# Exploring an antibody interface with a blue copper domain protein

The target is a bacterial blue (type 1) copper domain-containing protein.

Target sequence: MRVVVGTMLCAIGLTACGGSSSMSANGSNPTGSGGGGIAANVTIANTAYSPASITITAGGSVKWTNTDGVTHSVTADAGGFAKDLMGTMPDNYGGMTGGGTFTQTFPSAGTFAYHCTYHSSMKGTVTVNP

Starting antibody Fv: VH: EVQLVESGGGLVQPGGSLRLSCAASGFTFSSYAMSWVRQAPGKGLEWVSVILLEGSTYYADSVKGRFTISRHNSKNTLYLQMNSLRAEDTAVYYCARFDDSSGVWGQGTTVTVSS VL: DIVMTQSPSFLSASVGDRVTITCRASQGINNDLAWYQQKPGKAPKLLIYAASSLQSGVPSRFSGSGSGTEFTLTISSLQPEDFATYYCQQLLYPLSLTFGQGTKLEIK

This is the structural model for those sequences.
Amino acid sequence: MRVVVGTMLCAIGLTACGGSSSMSANGSNPTGSGGGGIAANVTIANTAYSPASITITAGGSVKWTNTDGVTHSVTADAGGFAKDLMGTMPDNYGGMTGGGTFTQTFPSAGTFAYHCTYHSSMKGTVTVNP
Amino acid sequence: EVQLVESGGGLVQPGGSLRLSCAASGFTFSSYAMSWVRQAPGKGLEWVSVILLEGSTYYADSVKGRFTISRHNSKNTLYLQMNSLRAEDTAVYYCARFDDSSGVWGQGTTVTVSS
Amino acid sequence: DIVMTQSPSFLSASVGDRVTITCRASQGINNDLAWYQQKPGKAPKLLIYAASSLQSGVPSRFSGSGSGTEFTLTISSLQPEDFATYYCQQLLYPLSLTFGQGTKLEIK
């Protein structure tokens, strides 16, 4: 199940557009945490991460799902992960196929800023409590 | 300092092959998609190819099936293998880091396809 | 593919003039547009990103505006070093990073 949630981030990187949400289905963000170690779900839509800021406990995992038509990434500002999430692609008969997903486990407390390599105004943060 | 340095250009006959290299330094190479852009003499910029963070590749129609972009992340190097070269492939080839906010390009390397 | 159309293709102006170059995208690209300056024999240099953000080290006489499908690069007071070819590029769709055909600016 994909959830469309949008956060407008300006391309200059200094203008945080704040998070906003756009739900397209029966998604339960951020309440989708817990199953199989997923502590939070982040939806990529409208060139934004939603929610843009999340808080989890050490040992938890975060799952990103790209629901935009264009390709995005989840790229750690300080290094450590950099993953492409391909855009949604309609099949030849007008249906939509699933977009890319990425799951990252955060074993240690800290603040982990990240962005999209392709649209650098897209910014997000994972805060990990002990 | 962020740098991209292309090499491997030269004169080659039609139907021939050539491999371009682009040495990257001063940034985390594996965190960026990389692209090739070319410019024929007296003409505008033409996007040629892109390689994404995890190695997926995409090409302009004009080169698809003849050119192969690749990267070696541990060597900070981008490559363009050019096969079945044609006169219209004559151009300066630029290595570029995909970056919508800081604009990182190499100086270019010249490929001339001529009998 | 997104077609980027620049106008004019050629422009001649005097030092001190205000010049305007436009770029039209064949479909909406939000503000994901860059402007480049290229001098003969040199690689392109980024001037403007995100349609209106001035790149570090670029003189303040350069400015960009627009969103969606219509974009403008303005040089408020043309200097001799500004003769060059100018290109726009769309960056919303990263798998096909198309450029405008270019605008050659000559200084009298």
């Amino acid at each position: 199940m994909r959830v469309v949630v949008g956060t407008m981030l300006c391309a200059i990187g200094l203008t945080a557009c704040g998070g906003s949400s756009s739900m397209s289905a029966n998604g339960s963000n951020p309440t989708g945490s817990g199953g199989g170690g997923i502590a939070a779900n982040v939806t990529i839509a409208n060139t934004a991460y939603s929610p843009a800021s999340i808080t989890i406990t050490a040992g938890g995992s975060v799952k990103w799902t790209n629901t935009d038509g264009v390709t995005h990434s989840v790229t750690a500002d300080a290094g450590g992960f950099a993953k492409d999430l391909m855009g949604t692609m309609p099949d030849n008969y007008g249906g939509m196929t699933g977009g890319g997903t990425f799951t990252q486990t955060f074993p240690s407390a800290g603040t982990f800023a990240y962005h999209c390599t392709y649209h650098s105004s897209m910014k997000g943060t994972v805060t990990v409590n002990p | 300092e962020v740098q991209l340095v292309e090499s491997g250009g030269g004169l080659v006959q039609p139907g021939g092959s050539l491999r371009l290299s682009c040495a990257a330094s001063g940034f985390t190479f594996s965190s960026y998609a990389m692209s090739w852009v070319r410019q024929a003499p007296g003409k505008g910029l033409e996007w040629v190819s892109v390689i994404l963070l995890e190695g997926s590749t995409y090409y302009a129609d004009s080169v698809k099936g003849r050119f192969t972009i690749s990267r070696h992340n541990s060597k900070n190097t981008l490559y363009l293998q050019m096969n079945s070269l044609r006169a219209e492939d004559t151009a300066v080839y630029y290595c570029a880091r995909f970056d919508d906010s800081s604009g990182v390009w190499g100086q270019g390397t010249t490929v001339t396809v001529s009998s | 593919d997104i077609v980027m159309t620049q106008s004019p293709s050629f422009l001649s102006a005097s030092v001190g003039d205000r010049v305007t170059i436009t770029c039209r995208a064949s479909q909406g690209i939000n503000n994901d547009l860059a402007w480049y300056q290229q001098k003969p024999g040199k690689a392109p240099k980024l001037l403007i990103y995100a349609a209106s953000s001035l790149q570090s080290g670029v003189p303040s006489r350069f400015s960009g505006s627009g969103s969606g499908t219509e974009f403008t690069l303005t040089i408020s007071s043309l200097q001799p070093e500004d003769f060059a070819t100018y290109y726009c590029q769309q960056l919303l769709y990263p798998l096909s990073l198309t450029f405008g055909q270019g605008t050659k600016l000559e200084i009298k």

Every structure and binding effect described here is predicted by computation, not measured.

## CDR-H3 and neighboring loops

Does the heavy-chain D100T candidate (numbering each chain sequentially) hold onto the target as well as the starting design?

Prediction: No, it holds on less well. Heavy-chain D100 rests against target H119 and S120 and hydrogen-bonds to both the side chain and backbone of S120. Threonine still touches S120 but loses those bonds and the H119 contact, while light-chain P94 leaves target T71. The carboxylate probably suits this polar loop better.

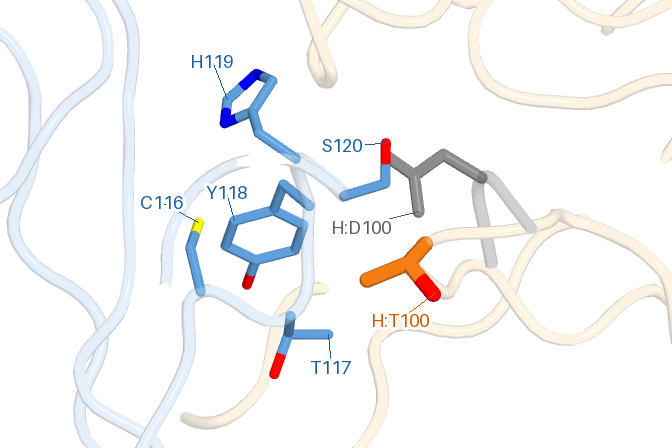
Heavy-chain D100T near target H119 and S120, with the old side chain gray, the new one orange and target residues blue. Each close-up shows one of several predicted models, with close polar atoms joined by dashes; the text counts only contacts that most of the models share.

What does heavy-chain A33G + heavy-chain E54S + light-chain D32L do to affinity?

Prediction: It reduces it sharply. In the working design, still the starting sequence, heavy-chain A33 sits against target Y118, and light-chain D32 grazes target H119. Heavy-chain E54 forms a salt bridge with target K83 and hydrogen bonds with D84. The candidate cannot be placed reliably, so its contacts are unknown. Losing the salt bridge may matter, but no swap is isolated.

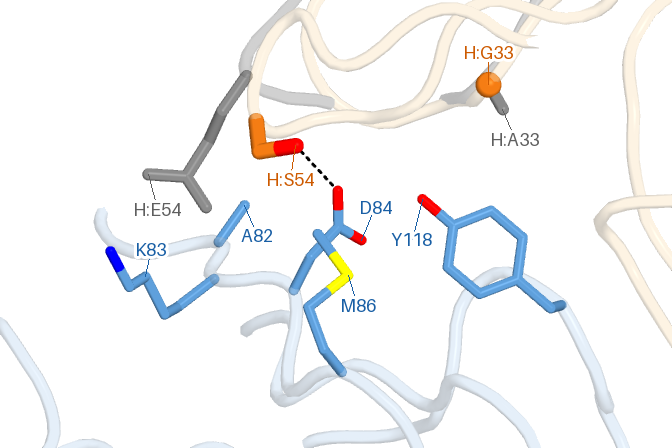
Heavy-chain E54S + A33G with target K83, D84 and Y118.

Is light-chain L92G likely to reinforce the interaction?

Prediction: No, it likely undermines it badly. The leucine lies against target V70, and its backbone hydrogen-bonds to target H119. With glycine the antibody shifts, and that backbone bonds to target T71 instead. Some new contacts appear, but heavy-chain L52 loses target M86 and Y118, and heavy-chain L53 loses target A82. A sizable hydrophobic side chain here may keep the antibody seated.

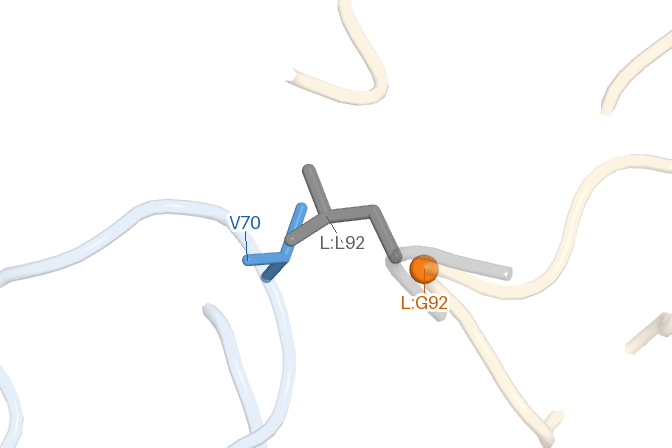
Light-chain L92G beside target V70, with the old binder overlaid on the new pose.

## CDR-H2 and the light-chain side

Does heavy-chain Y58L + light-chain S53L + light-chain L95M preserve the hold on the target?

Prediction: No, the hold is much weaker. Beforehand, heavy-chain Y58 leans on target M86, light-chain L95 brushes target T71 and M86, and light-chain S53 has no lasting contact. No dependable arrangement emerges for the candidate. Removing the ring beside methionine could contribute, though the swaps cannot be separated.

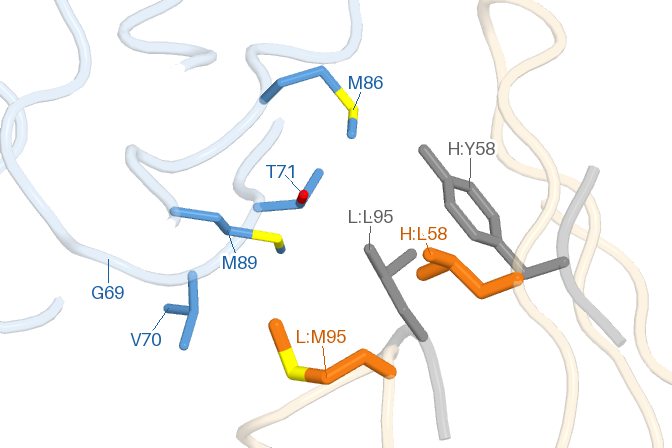
Light-chain L95M + heavy-chain Y58L with target V70, T71 and M86.

What happens to affinity with heavy-chain L52G?

Prediction: It falls. This leucine nestles against target D84, M86 and Y118, whereas glycine only skims D84 and Y118. Heavy-chain E54 also loses its backbone hydrogen bond to target D84, and heavy-chain D100 loses its packing against target S120. The leucine seems to fill space that glycine, with no side chain, leaves empty.

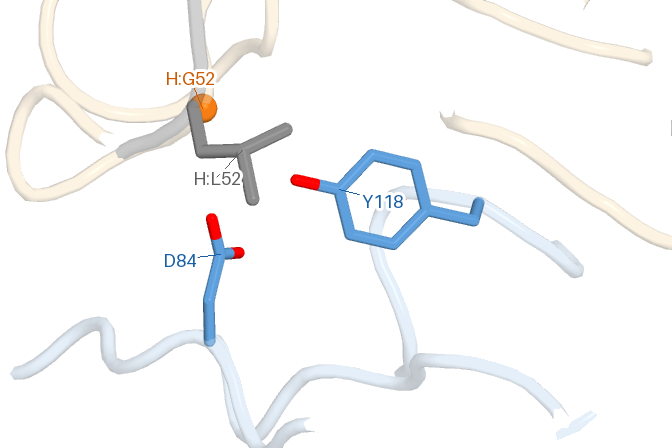
Heavy-chain L52G near target D84 and Y118, with the old binder overlaid on the new pose.

Would heavy-chain L53A + light-chain Y49N + light-chain Y93F strengthen the interaction?

Prediction: No, it likely weakens it greatly. Heavy-chain L53 lies along the target strand from A82 to D84, its backbone hydrogen-bonding to D84. Light-chain Y93 meets target V70, while light-chain Y49, in the framework, makes no consistent contact. The candidate's placement is uncertain, so reduced coverage of the strand is only one possible cause. The working design remains the starting sequence.

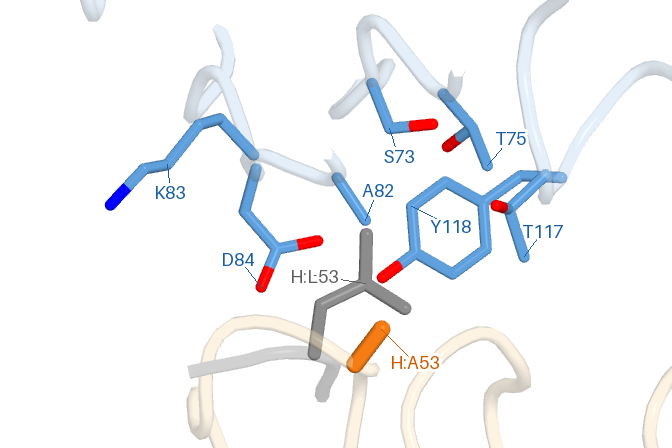
Heavy-chain L53A near target A82, K83 and D84, with the candidate overlaid on the earlier pose.

## CDR-H1 and the surface around target Y118

Does the candidate with heavy-chain S30T + heavy-chain F98I + light-chain L92F hold on as well as before?

Prediction: Yes, and even better, so all three swaps enter the working design. Heavy-chain position 30 still grazes target A82, and heavy-chain position 98, in CDR-H3, still sits against target Y118. Light-chain F92 keeps the leucine's contact with target V70 and its backbone hydrogen bond to H119. These unchanged contacts do not explain the gain, and no single swap can take the credit.

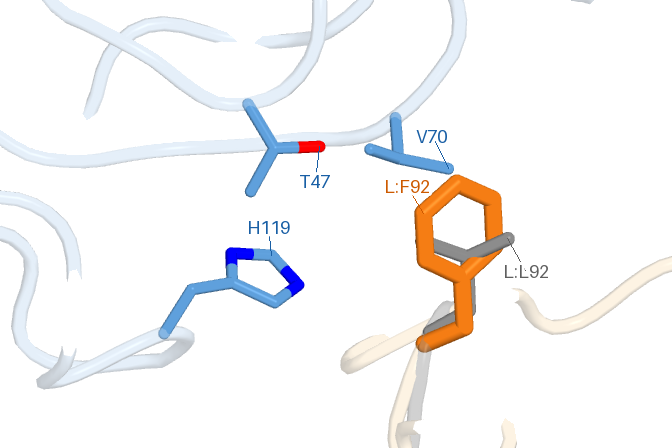
Light-chain L92F near target T47, V70 and H119, with the old binder overlaid on the new pose.

How does heavy-chain S31Y + heavy-chain S101N + light-chain D32T affect affinity?

Prediction: It lowers it greatly. Heavy-chain S31 hydrogen-bonds through its backbone to target T117. Tyrosine instead reaches target G79, G80 and A82, bonding to the G80 backbone. Heavy-chain position 101 still just brushes target S120, while light-chain T32 presses closer to target H119 than the aspartate does. The new contacts may not make up for the T117 bond, though any of the swaps could be responsible.

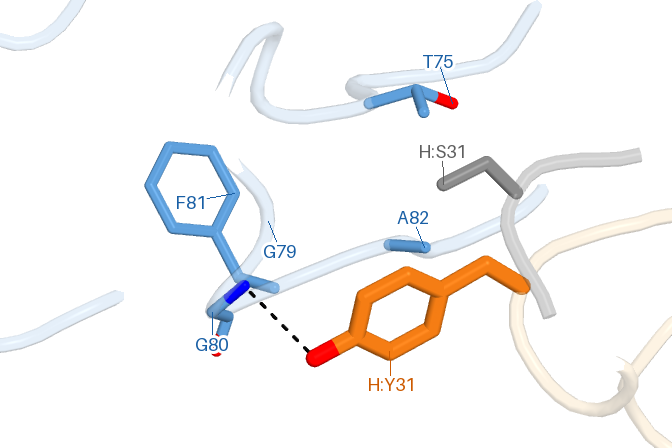
Heavy-chain S31Y with target G79, G80 and A82.

Is the interaction likely to be reinforced by heavy-chain Y32G?

Prediction: No, it is likely to be severely undermined. The tyrosine only grazes target T117, and glycine makes no stable contact. Yet the antibody shifts, heavy-chain S31 loses its bond to target T117, and heavy-chain D100 no longer rests against target H119. The ring may brace CDR-H1, which flexible glycine would do poorly.

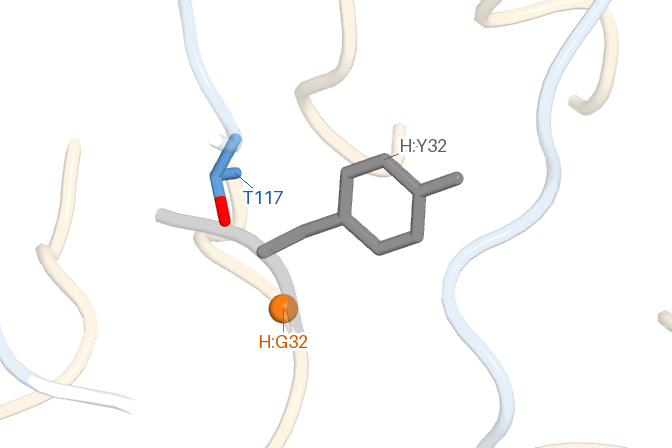
Heavy-chain Y32G beside target T117.

With heavy-chain S31N + heavy-chain Y58E + light-chain N30F, does the antibody keep its grip?

Prediction: No, it holds on less well. Heavy-chain N31 keeps the backbone bond to target T117 and adds contact with T75. The other swaps lose faint contacts, from heavy-chain Y58 to target M86 and Y93 and from light-chain N30 to target T47. The antibody moves, bringing light-chain F92 against target H119 but taking heavy-chain I98 off target Y118, a loss that may outweigh the gains.

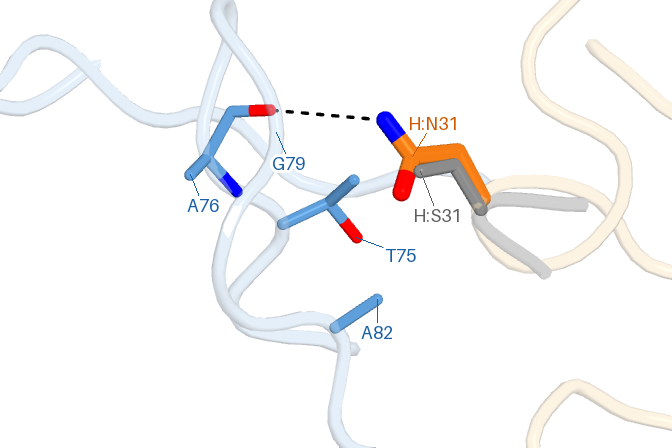
Heavy-chain S31N near target T75 and A82, with the old binder overlaid on the new pose.

What does heavy-chain I98V do to affinity?

Prediction: It raises it, and the swap joins the working design. Both isoleucine and valine sit against target Y118, so the contacts alone do not explain the difference. Valine is one carbon smaller and may fit more comfortably beside the ring.

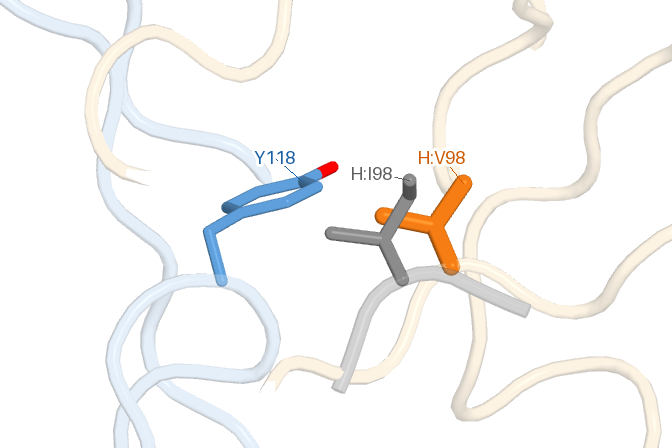
Heavy-chain I98V beside target Y118.

## CDR-L3 and CDR-H2

Is heavy-chain E54S + light-chain P94Y + light-chain L95P likely to strengthen the interaction?

Prediction: No, it likely weakens it substantially. In the working design, heavy-chain E54 pairs with target K83, and light-chain P94 rests on target Y118. Light-chain L95 now touches target D91 and hydrogen-bonds to it through its backbone. The candidate has no trustworthy placement. Serine cannot form a salt bridge and proline lacks a backbone NH, either of which could contribute.

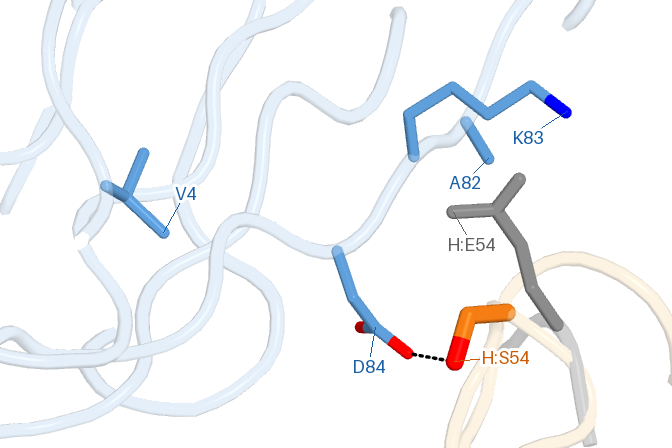
Heavy-chain E54S with target A82, K83 and D84.

Does heavy-chain E54S + light-chain P94F + light-chain L95E hold the target as well as the working design?

Prediction: No, it holds on far less well. The same contacts with target K83, Y118 and D91 are at stake, and again the binding arrangement is unresolved. The new glutamate might repel target D91. Every candidate carrying heavy-chain E54S fares much worse, but none tests it alone.

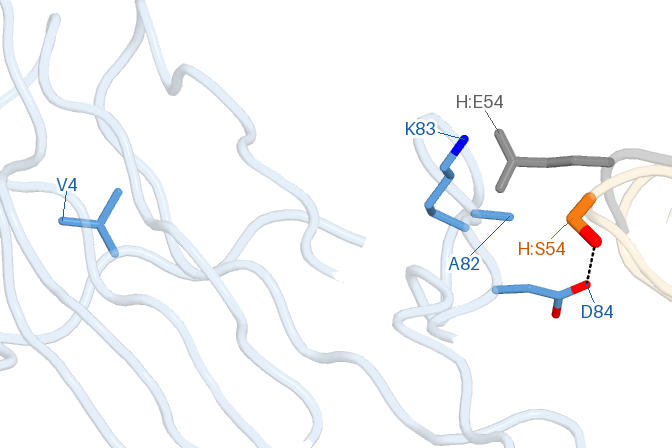
Heavy-chain E54S in this candidate, near target K83 and D84.

What effect does light-chain L95Y have on affinity?

Prediction: It reduces it. Tyrosine spreads across target V70, D91 and Y93 but lacks the leucine's backbone hydrogen bond to D91. Heavy-chain L52 also comes away from target D84, and heavy-chain V98 from target Y118. The larger ring appears to gain local contact at the expense of the fit elsewhere.

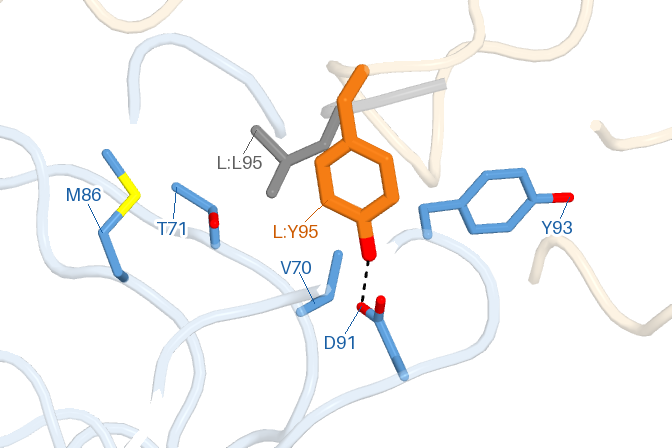
Light-chain L95Y with target V70, D91 and Y93.

## The whole interface

The best design carries heavy-chain S30T + heavy-chain F98V + light-chain L92F. It is predicted to bind far better than the start, with a confidently modelled interface.

Final sequence: VH: EVQLVESGGGLVQPGGSLRLSCAASGFTFTSYAMSWVRQAPGKGLEWVSVILLEGSTYYADSVKGRFTISRHNSKNTLYLQMNSLRAEDTAVYYCARVDDSSGVWGQGTTVTVSS VL: DIVMTQSPSFLSASVGDRVTITCRASQGINNDLAWYQQKPGKAPKLLIYAASSLQSGVPSRFSGSGSGTEFTLTISSLQPEDFATYYCQQLFYPLSLTFGQGTKLEIK

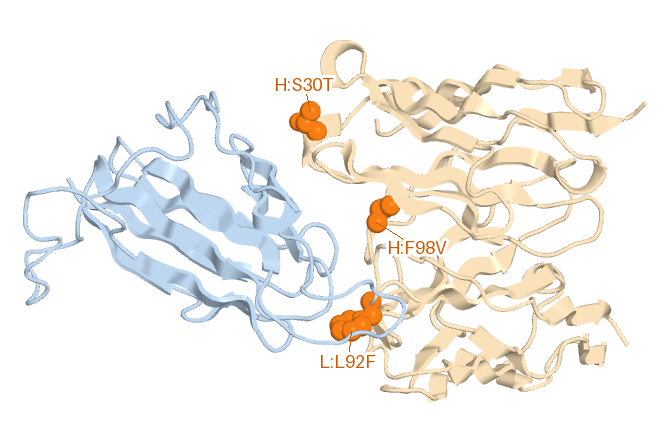
The final complex, with the target pale blue, the binder pale orange and side chains that differ from the start as orange spheres.

The predictions favor compact nonpolar side chains around target Y118: heavy-chain A33, L52 and V98, and light-chain P94. Along the target strand from A82 to D84, they favor keeping hydrophobic heavy-chain L53 and acidic E54, though that evidence comes from combined swaps.

Near target V70, H119 and S120, they favor a large hydrophobic residue at light-chain 92, alongside the retained light-chain Y93, and a hydrogen-bonding aspartate at heavy-chain 100. The best design also has backbone bonds from heavy-chain S31 to target T117 and from light-chain L95 to target D91.

The predictions argue against glycine at heavy-chain 32 or 52 or light-chain 92, and against bulkier residues that add contacts while sacrificing those backbone bonds or the packing around target Y118.